The target is a DUF2017 domain-containing protein from Microbacteriaceae.

Target sequence: MPFRLEGGRYVAAFAQQEVEVLRELIDQMTAMLNPLAPASPDELGMNGSHAASDDPALRRLFPDAYRDDPDASSEYRRLTEQTLALRKVTNASLLRATLGDGLAELDAPQAEAWLTVLTDLRLIIAVRLGIETADDVGHDDEVMQDIYQWLGFVQGSLLDAMEG

Starting binder: MSSSKLTPEEKEIYRQLKYMTRRFAASSSVSPDEKQDFALALRQFYYVFPLDDDEGEISLPFLDELSPEELVEAAQRVLARPDLRPYLDR

The two are predicted to dock like this:
């Protein structure tokens, strides 16, 4: 199993190829999230639509806490998206740093940051594959399917060690 | 719930929230960043599991203003919902 509890730390070893995949996914997620920083007048409550993004993956990453209150939902979602985007980029950077050259040794806060990033990566990939329910097979992209399953395995092993 | 089957992501969101709730219930101090991650986990869980119990929704709009102890209480209420019983067998 990639993650196990050793000496009060959550430890996993990743092969060079796995390190490169995680780094690439992190870089793609960071690039996707960075434009959500506050700079656009359309994102700051101008007369734009309630949709701050037309990327379906971004909509999955930012829950709408005010779905049934359109006015509060629109303003709250915009402010929350900016704050959460910064937090997600920060956690992604932490994963990249603690991944290092492939020996991850995490304390509990670091493990929790890894869980949030792995969830976000899997949500992005699930959208790209068209996976919406447990029975969905998704698009026939073997590399992306393998990455999706592998991320699930990594995250499951971390949760198993943390519950443990 | 619309389905008795969870997607892999839904299962992991549930497991993550359960873990964090237990950890924060046992913690004597929680950093602002940790609290923010906990609030995010609770929002993601509630978005994925659109629970119909109206009484539980009052705390969600103001999660960022809750103390860590109040977040733990809110998360415990959500995790105790009867419509989650099929998932608790895992």
């Amino acid at each position: 199993m990639p993650f196990r509890l050793e000496g009060g730390r959550y430890v996993a070893a990743f092969a060079q190829q796995e390190v490169e995949v995680l780094r690439e996914l992190i870089d793609q997620m960071t690039a996707m999230l960075n434009p959500l920083a506050p700079a656009s007048p359309d994102e700051l409550g101008m007369n734009g639509s309630h949709a701050a993004s037309d990327d379906p993956a971004l909509r999955r990453l930012f829950p709408d806490a005010y779905r049934d209150d359109p006015d509060a939902s629109s303003e709250y979602r915009r402010l929350t998206e900016q704050t959460l985007a910064l937090r997600k980029v920060t956690n992604a950077s932490l994963l990249r740093a603690t991944l290092g050259d492939g020996l991850a040794e995490l304390d509990a806060p670091q493990a929790e940051a890894w869980l949030t990033v792995l969830t976000d990566l899997r949500l992005i990939i699930a959208v790209r594959l068209g996976i919406e329910t447990a029975d969905d097979v998704g698009h026939d992209d073997e590399v992306m399917q393998d990455i999706y399953q592998w991320l699930g395995f990594v995250q499951g092993s971390l949760l198993d060690a943390m519950e443990g | 719930m619309s389905s008795s089957k969870l997607t892999p992501e839904e299962k992991e969101i549930y497991r993550q929230l359960k873990y964090m709730t237990r950890r924060f219930a046992a913690s004597s101090s929680v950093s602002p960043d940790e609290k923010q991650d906990f609030a995010l986990a609770l929002r993601q869980f509630y978005y994925v599991f659109p629970l119909d119990d109206d009484e539980g929704e009052i705390s969600l709009p103001f999660l960022d203003e809750l103390s860590p102890e109040e977040l733990v209480e809110a998360a415990q209420r959500v995790l105790a919902r009867p419509d989650l019983r099929p998932y608790l067998d895992r």

Every structure and binding outcome here comes from prediction, and none from measurement.

## Positions 19 and 22

Suppose we put glutamate in place of the binder's Tyr19 and lysine in place of Arg22. Would that be an upgrade? No, a predicted downgrade, so the starting design remains the incumbent. In helix 1, Tyr19 rests against the target's Glu112 and Met162, while Arg22 only grazes Met162 and Glu163. The variant cannot be placed reliably. Trading a ring for an acid beside Glu112 may hurt, though either mutation could be responsible.

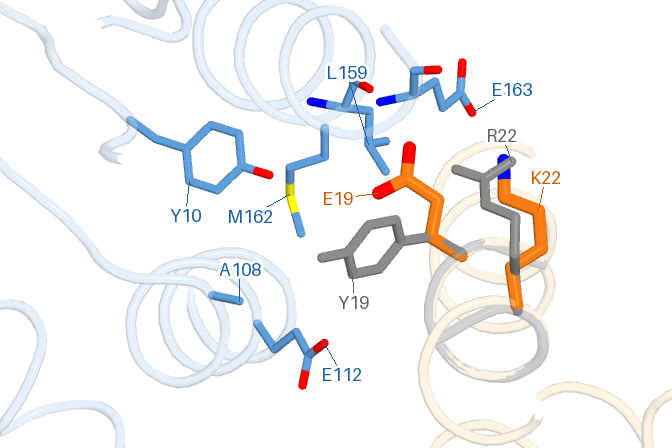
Glutamate at 19 and lysine at 22, overlaid on the earlier pose near target Glu112, Met162 and Glu163, with old side chains gray, new ones orange and target residues blue. Each close-up shows one of several predicted models, with close polar atoms joined by dashes; the description keeps to bonds found in a majority of the models.

## Positions 15 and 43

Suppose isoleucine in place of Arg15 and glutamate in place of Arg43 were introduced. What would happen to binding? It would probably weaken, so the incumbent stays. Arg15 lies against the target's Leu159 and forms salt bridges with Asp160 and Glu163; Arg43, in helix 2, meets target Pro63. The new pose is uncertain. Isoleucine cannot pair with acids, a plausible cost that this trial does not isolate.

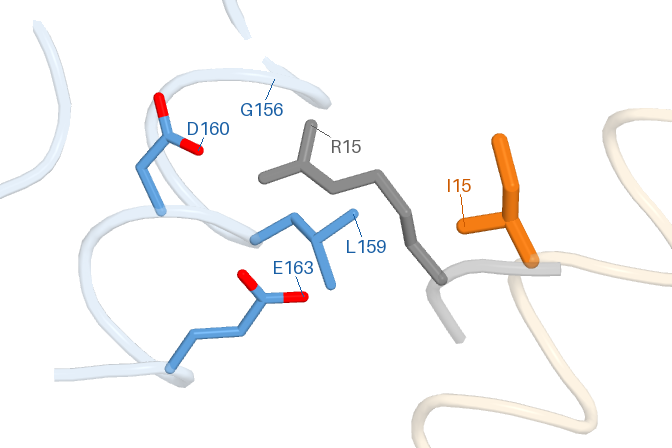
Isoleucine in place of Arg15, near target Leu159, Asp160 and Glu163.

## Alanine at 44

What is the call on alanine in place of Gln44: keep, cut or indifferent? Cut; predicted binding worsens sharply. This helix 2 glutamine only brushes the target's Leu61, Pro63, Lys88 and Asp120, and the variant has no dependable pose. Such light contacts do not explain so large a loss.

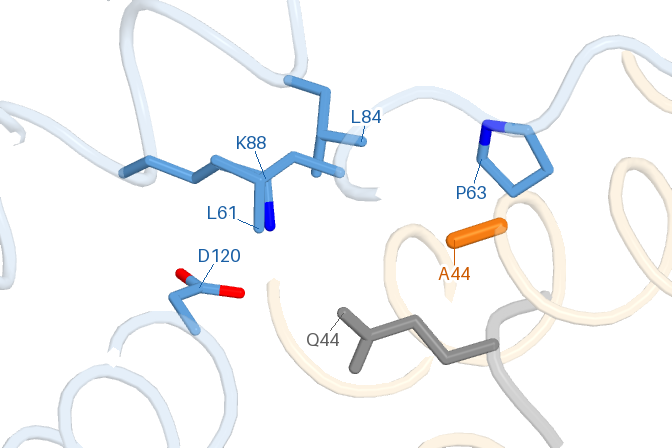
Alanine in place of Gln44, near target Leu61, Pro63, Lys88 and Asp120.

## Methionine at 44

How about methionine in place of Gln44: good idea or bad? Bad idea; computed binding drops steeply, again without a trustworthy pose. Methionine offers similar reach but lacks the amide. Since alanine also loses, polar chemistry may matter more than bulk near the target's Lys88 and Asp120.

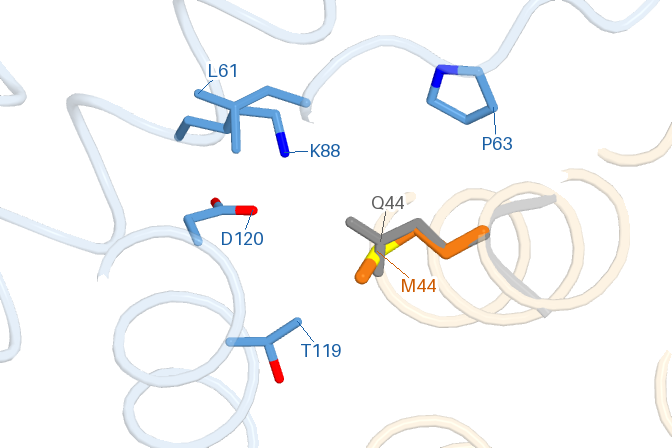
Methionine in place of Gln44, overlaid on the earlier pose near target Lys88, Thr119 and Asp120.

## Positions 37 and 64

Suppose we try asparagine in place of Asp37 and arginine in place of Asp64. Is that an upgrade? Yes, a large predicted one, and this becomes the incumbent. Asp37, in helix 2, had a salt bridge to the target's Arg87 and a hydrogen bond to Asn91; asparagine hydrogen-bonds to both. In helix 3, position 64 shifts its faint contact from target Tyr76 to Leu79 and Thr83.

Binder Glu34 now meets target Pro109, and binder Gln36 and Leu40 engage Arg87. Helix 2 seems better seated, but neither mutation can claim the credit alone.

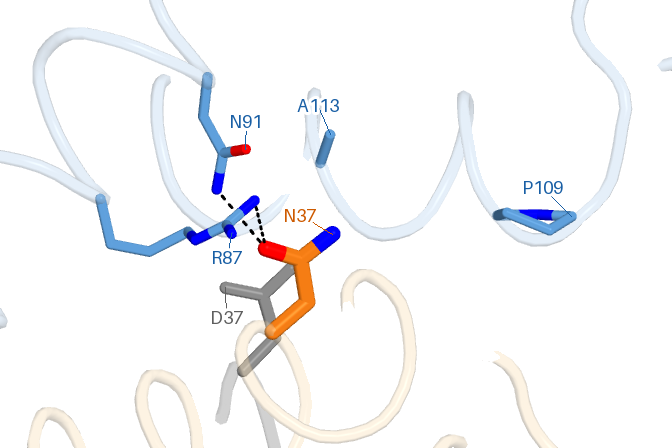
Asparagine in place of Asp37, near target Arg87 and Asn91.

## Positions 2 and 53

What would happen with histidine in place of Ser2 and isoleucine in place of Asp53? Binding would probably weaken greatly, so both are dropped. Both sit in loops, and position 2 has no lasting target contact either way. Isoleucine gives up Asp53's salt bridge to the target's Arg67, which now lies near the binder's like-charged Arg43. Binder Gln36 and Leu40 also lose contact with target Arg87. The charge changes are a possible cause.

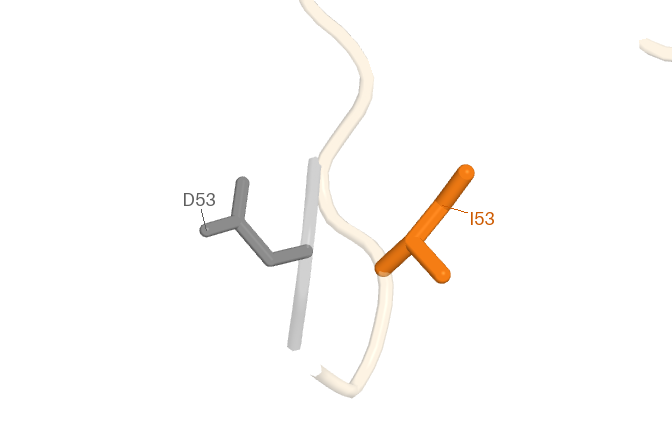
Isoleucine in place of Asp53, with the old binder overlaid on the new pose and no target residue close enough to draw.

## Positions 10 and 24

Keep or cut lysine in place of Glu10 with tryptophan in place of Phe24? Cut; modelled binding is much worse. In helix 1, Glu10 skims the target's Arg60, whereas lysine finds no stable partner, perhaps through repulsion. Either ring at 24 just grazes target Glu112. Despite new contacts elsewhere, the binder's Glu34 and Leu40 lose their hold on target Pro109 and Arg87.

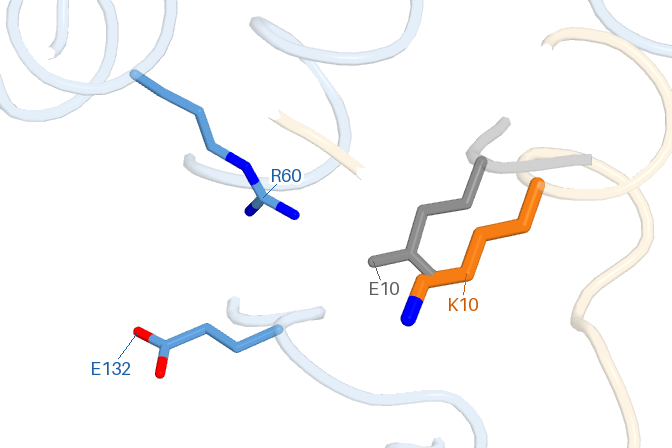
Lysine in place of Glu10, near target Arg60 and Glu132.

## Position 48

Is asparagine in place of Val48 a good idea? No, predicted affinity falls a long way, and the incumbent stands. Valine, in helix 2, lightly touches the target's Arg60 and Leu123; asparagine brushes Arg60 and Pro63. Farther off, the binder's Glu12, Arg23 and Gln36 lose contacts. Asparagine is more polar and a poor helix former, so it may unsettle the binder's shape.

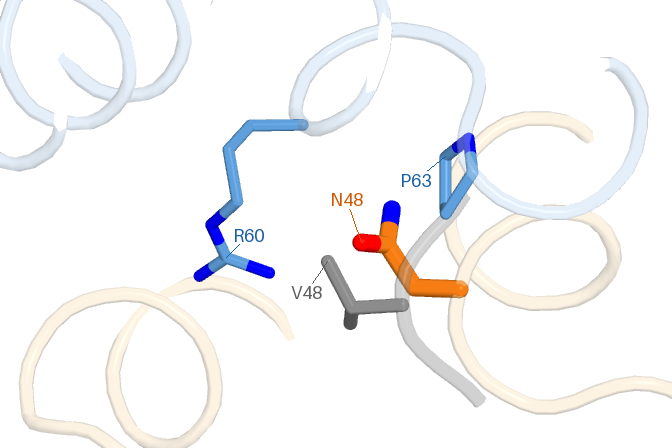
Asparagine in place of Val48, near target Arg60 and Pro63, with the old binder overlaid on the new pose.

## Position 61

Would glutamate in place of the binder's Pro61 be an upgrade? No, a severe downgrade in the prediction, and we discard it. This helix 3 proline makes only glancing contact with the target's Tyr76 and Thr80, and the variant's pose is unreliable. The contacts explain little; proline's rigid backbone may be what counts.

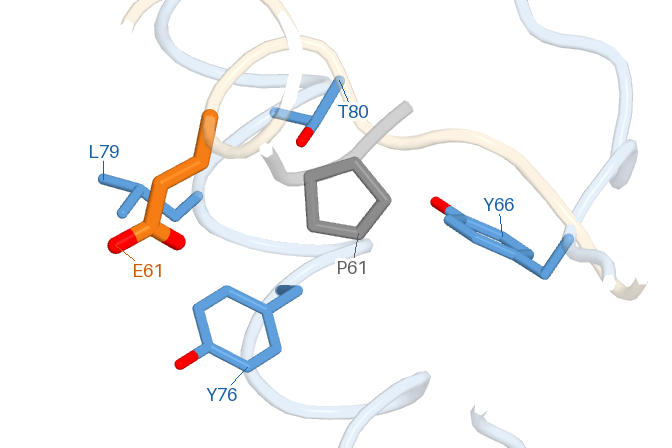
Glutamate in place of Pro61, overlaid on the earlier pose near target Tyr76 and Thr80.

## Positions 46 and 53

Suppose arginine in place of Tyr46 and proline in place of Asp53 were introduced. What then? Binding would probably weaken drastically, so neither is kept. Tyr46, in helix 2, grazes the target's Arg67, the partner in Asp53's salt bridge. No clear pose emerges, but adding a positive charge while removing a negative one could repel that arginine.

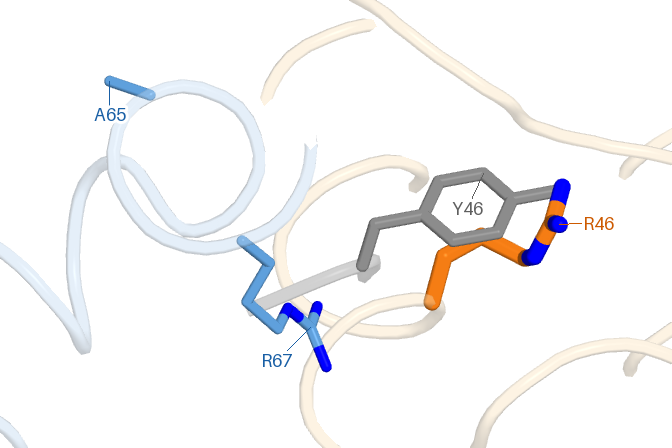
Arginine in place of Tyr46, near target Ala65 and Arg67.

## Glutamate at 44

Your call on glutamate in place of Gln44? Cut; predicted binding is far worse. In the current incumbent, glutamine nestles against the target's Thr116 and Thr119, hydrogen-bonding to the Thr116 backbone and to Asp120. The variant's placement is uncertain, but glutamate would bring a negative charge toward Asp120. Like alanine and methionine, it lacks a side-chain hydrogen-bond donor, which could account for all three losses.

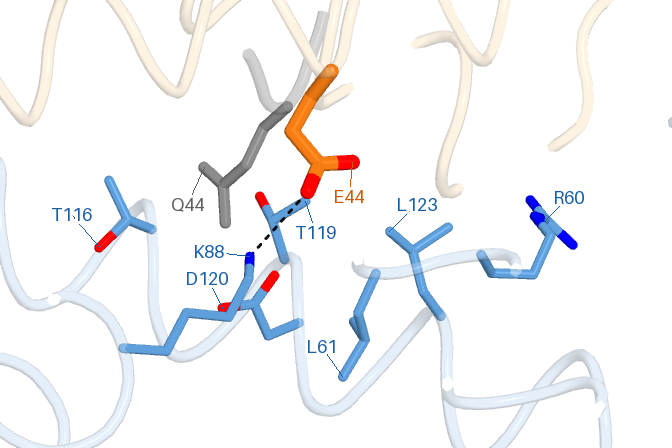
Glutamate in place of Gln44, near target Thr116, Thr119 and Asp120.

## Position 47

And leucine in place of Tyr47: good idea or bad? Good idea; predicted affinity rises, giving a new incumbent. The helix 2 tyrosine lay against the target's Leu61, Pro63 and Leu123, hydrogen-bonding to Lys88 and the Leu61 backbone. Leucine keeps the Leu61 and Pro63 packing, and its backbone hydrogen-bonds to Arg60. Binder Pro61 also engages target Arg77 and Thr80. A smaller nonpolar side chain may let the surfaces settle together better.

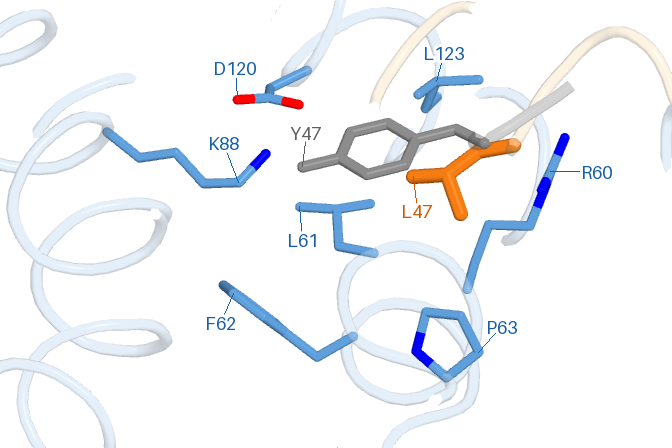
Leucine in place of Tyr47, near target Arg60, Leu61 and Pro63.

## Position 12

Suppose someone swapped in lysine in place of Glu12. An upgrade? No, a large computed downgrade, so glutamate stays. From helix 1, it forms a salt bridge with the target's Arg122 and leans on Leu159. Lysine reaches Gln155 and hydrogen-bonds to the Gly152 backbone, but puts like charge beside Arg122. Binder Leu40 and Arg43 lose contacts too. Turning attraction into repulsion is the likely cause.

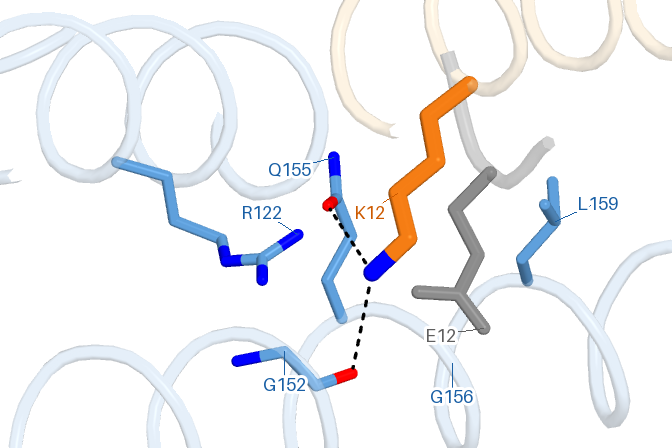
Lysine in place of Glu12, near target Arg122, Gly152 and Gln155.

## Positions 13 and 64

What would threonine in place of both Ile13 and Arg64 do to binding? It would probably weaken it greatly, leaving the incumbent unchanged. Ile13, in helix 1, sits against the target's Thr119, and Arg64 against Leu79. The variant cannot be positioned with confidence. Both side chains shrink, so lost packing at either site could explain it.

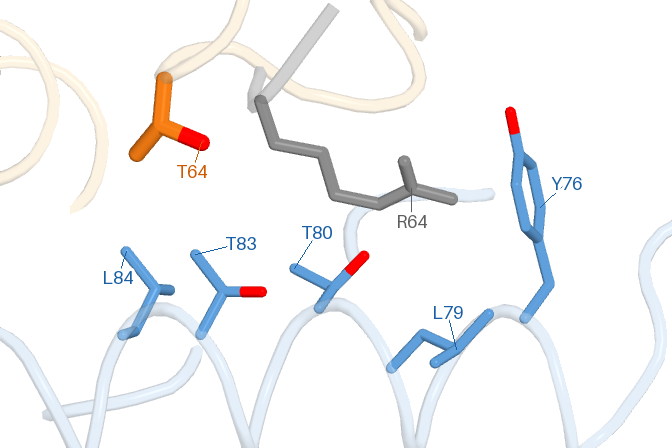
Threonine in place of Arg64, near target Leu79 and Thr83.

## Positions 9 and 40

Keep or cut leucine in place of Glu9 with glutamate in place of Leu40? Keep; predicted binding improves, and the variant becomes the incumbent. In helix 1, Glu9 only skimmed the target's Arg122 and Tyr148, whereas leucine fits against Arg122 and Leu123. In helix 2, Leu40 contacted target Leu84, Arg87, Lys88 and Thr116. Glutamate retains Thr116 and forms a salt bridge with Lys88, though it sits near the like-charged Asp120.

The binder's Lys5, Thr7 and Met20 gain contacts, while its Asp33, Gln36 and Arg43 lose some. New packing, the new charge pair or both may drive the gain.

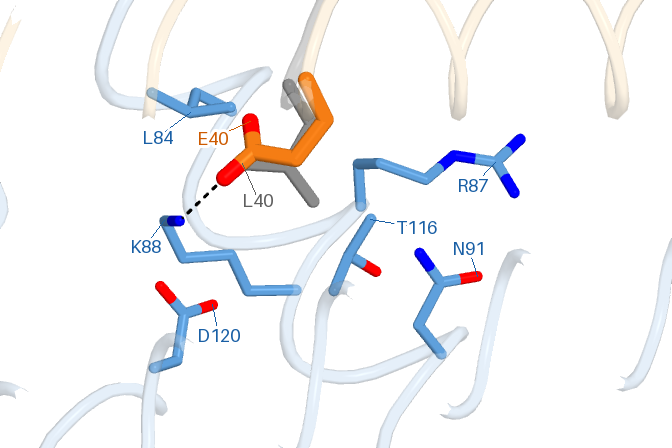
Glutamate in place of Leu40, near target Lys88, Thr116 and Asp120.

## What this target wants

The best design overall carries Leu9, Asn37, Glu40, Leu47 and Arg64. It is predicted to bind far better than the start, with a confidently modelled interface.

Final binder: MSSSKLTPLEKEIYRQLKYMTRRFAASSSVSPDEKQNFAEALRQFYLVFPLDDDEGEISLPFLRELSPEELVEAAQRVLARPDLRPYLDR

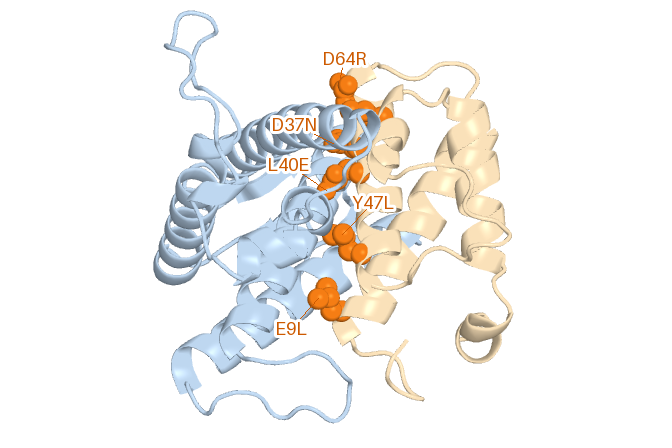
The final complex, with the target pale blue, the binder pale orange and side chains that differ from the start as orange spheres.

The predictions favor an interface carried mainly by two binder helices. Helix 1 offers an acid at 12 for the target's Arg122, and arginines at 15 and 23 for target Asp160, Glu163 and Glu112. Leu9, Ile13, Tyr19 and Met20 supply its packing.

On helix 2, the clearest preferences are glutamine at 44, donating hydrogen bonds to target Thr116 and Asp120, and leucine over tyrosine at 47, beside target Pro63. Binder Asp33, Asn37 and Glu40 complement the target's Arg87, Asn91 and Lys88. Support for positions 9, 37, 40 and 64 comes only from paired mutations.

The predictions argue against lysine at 12, against losing the amide at 44, and against asparagine at 48 or glutamate at 61, where even light contact does not make a position safe to change. Less certainly, they discourage removing the acid at 53.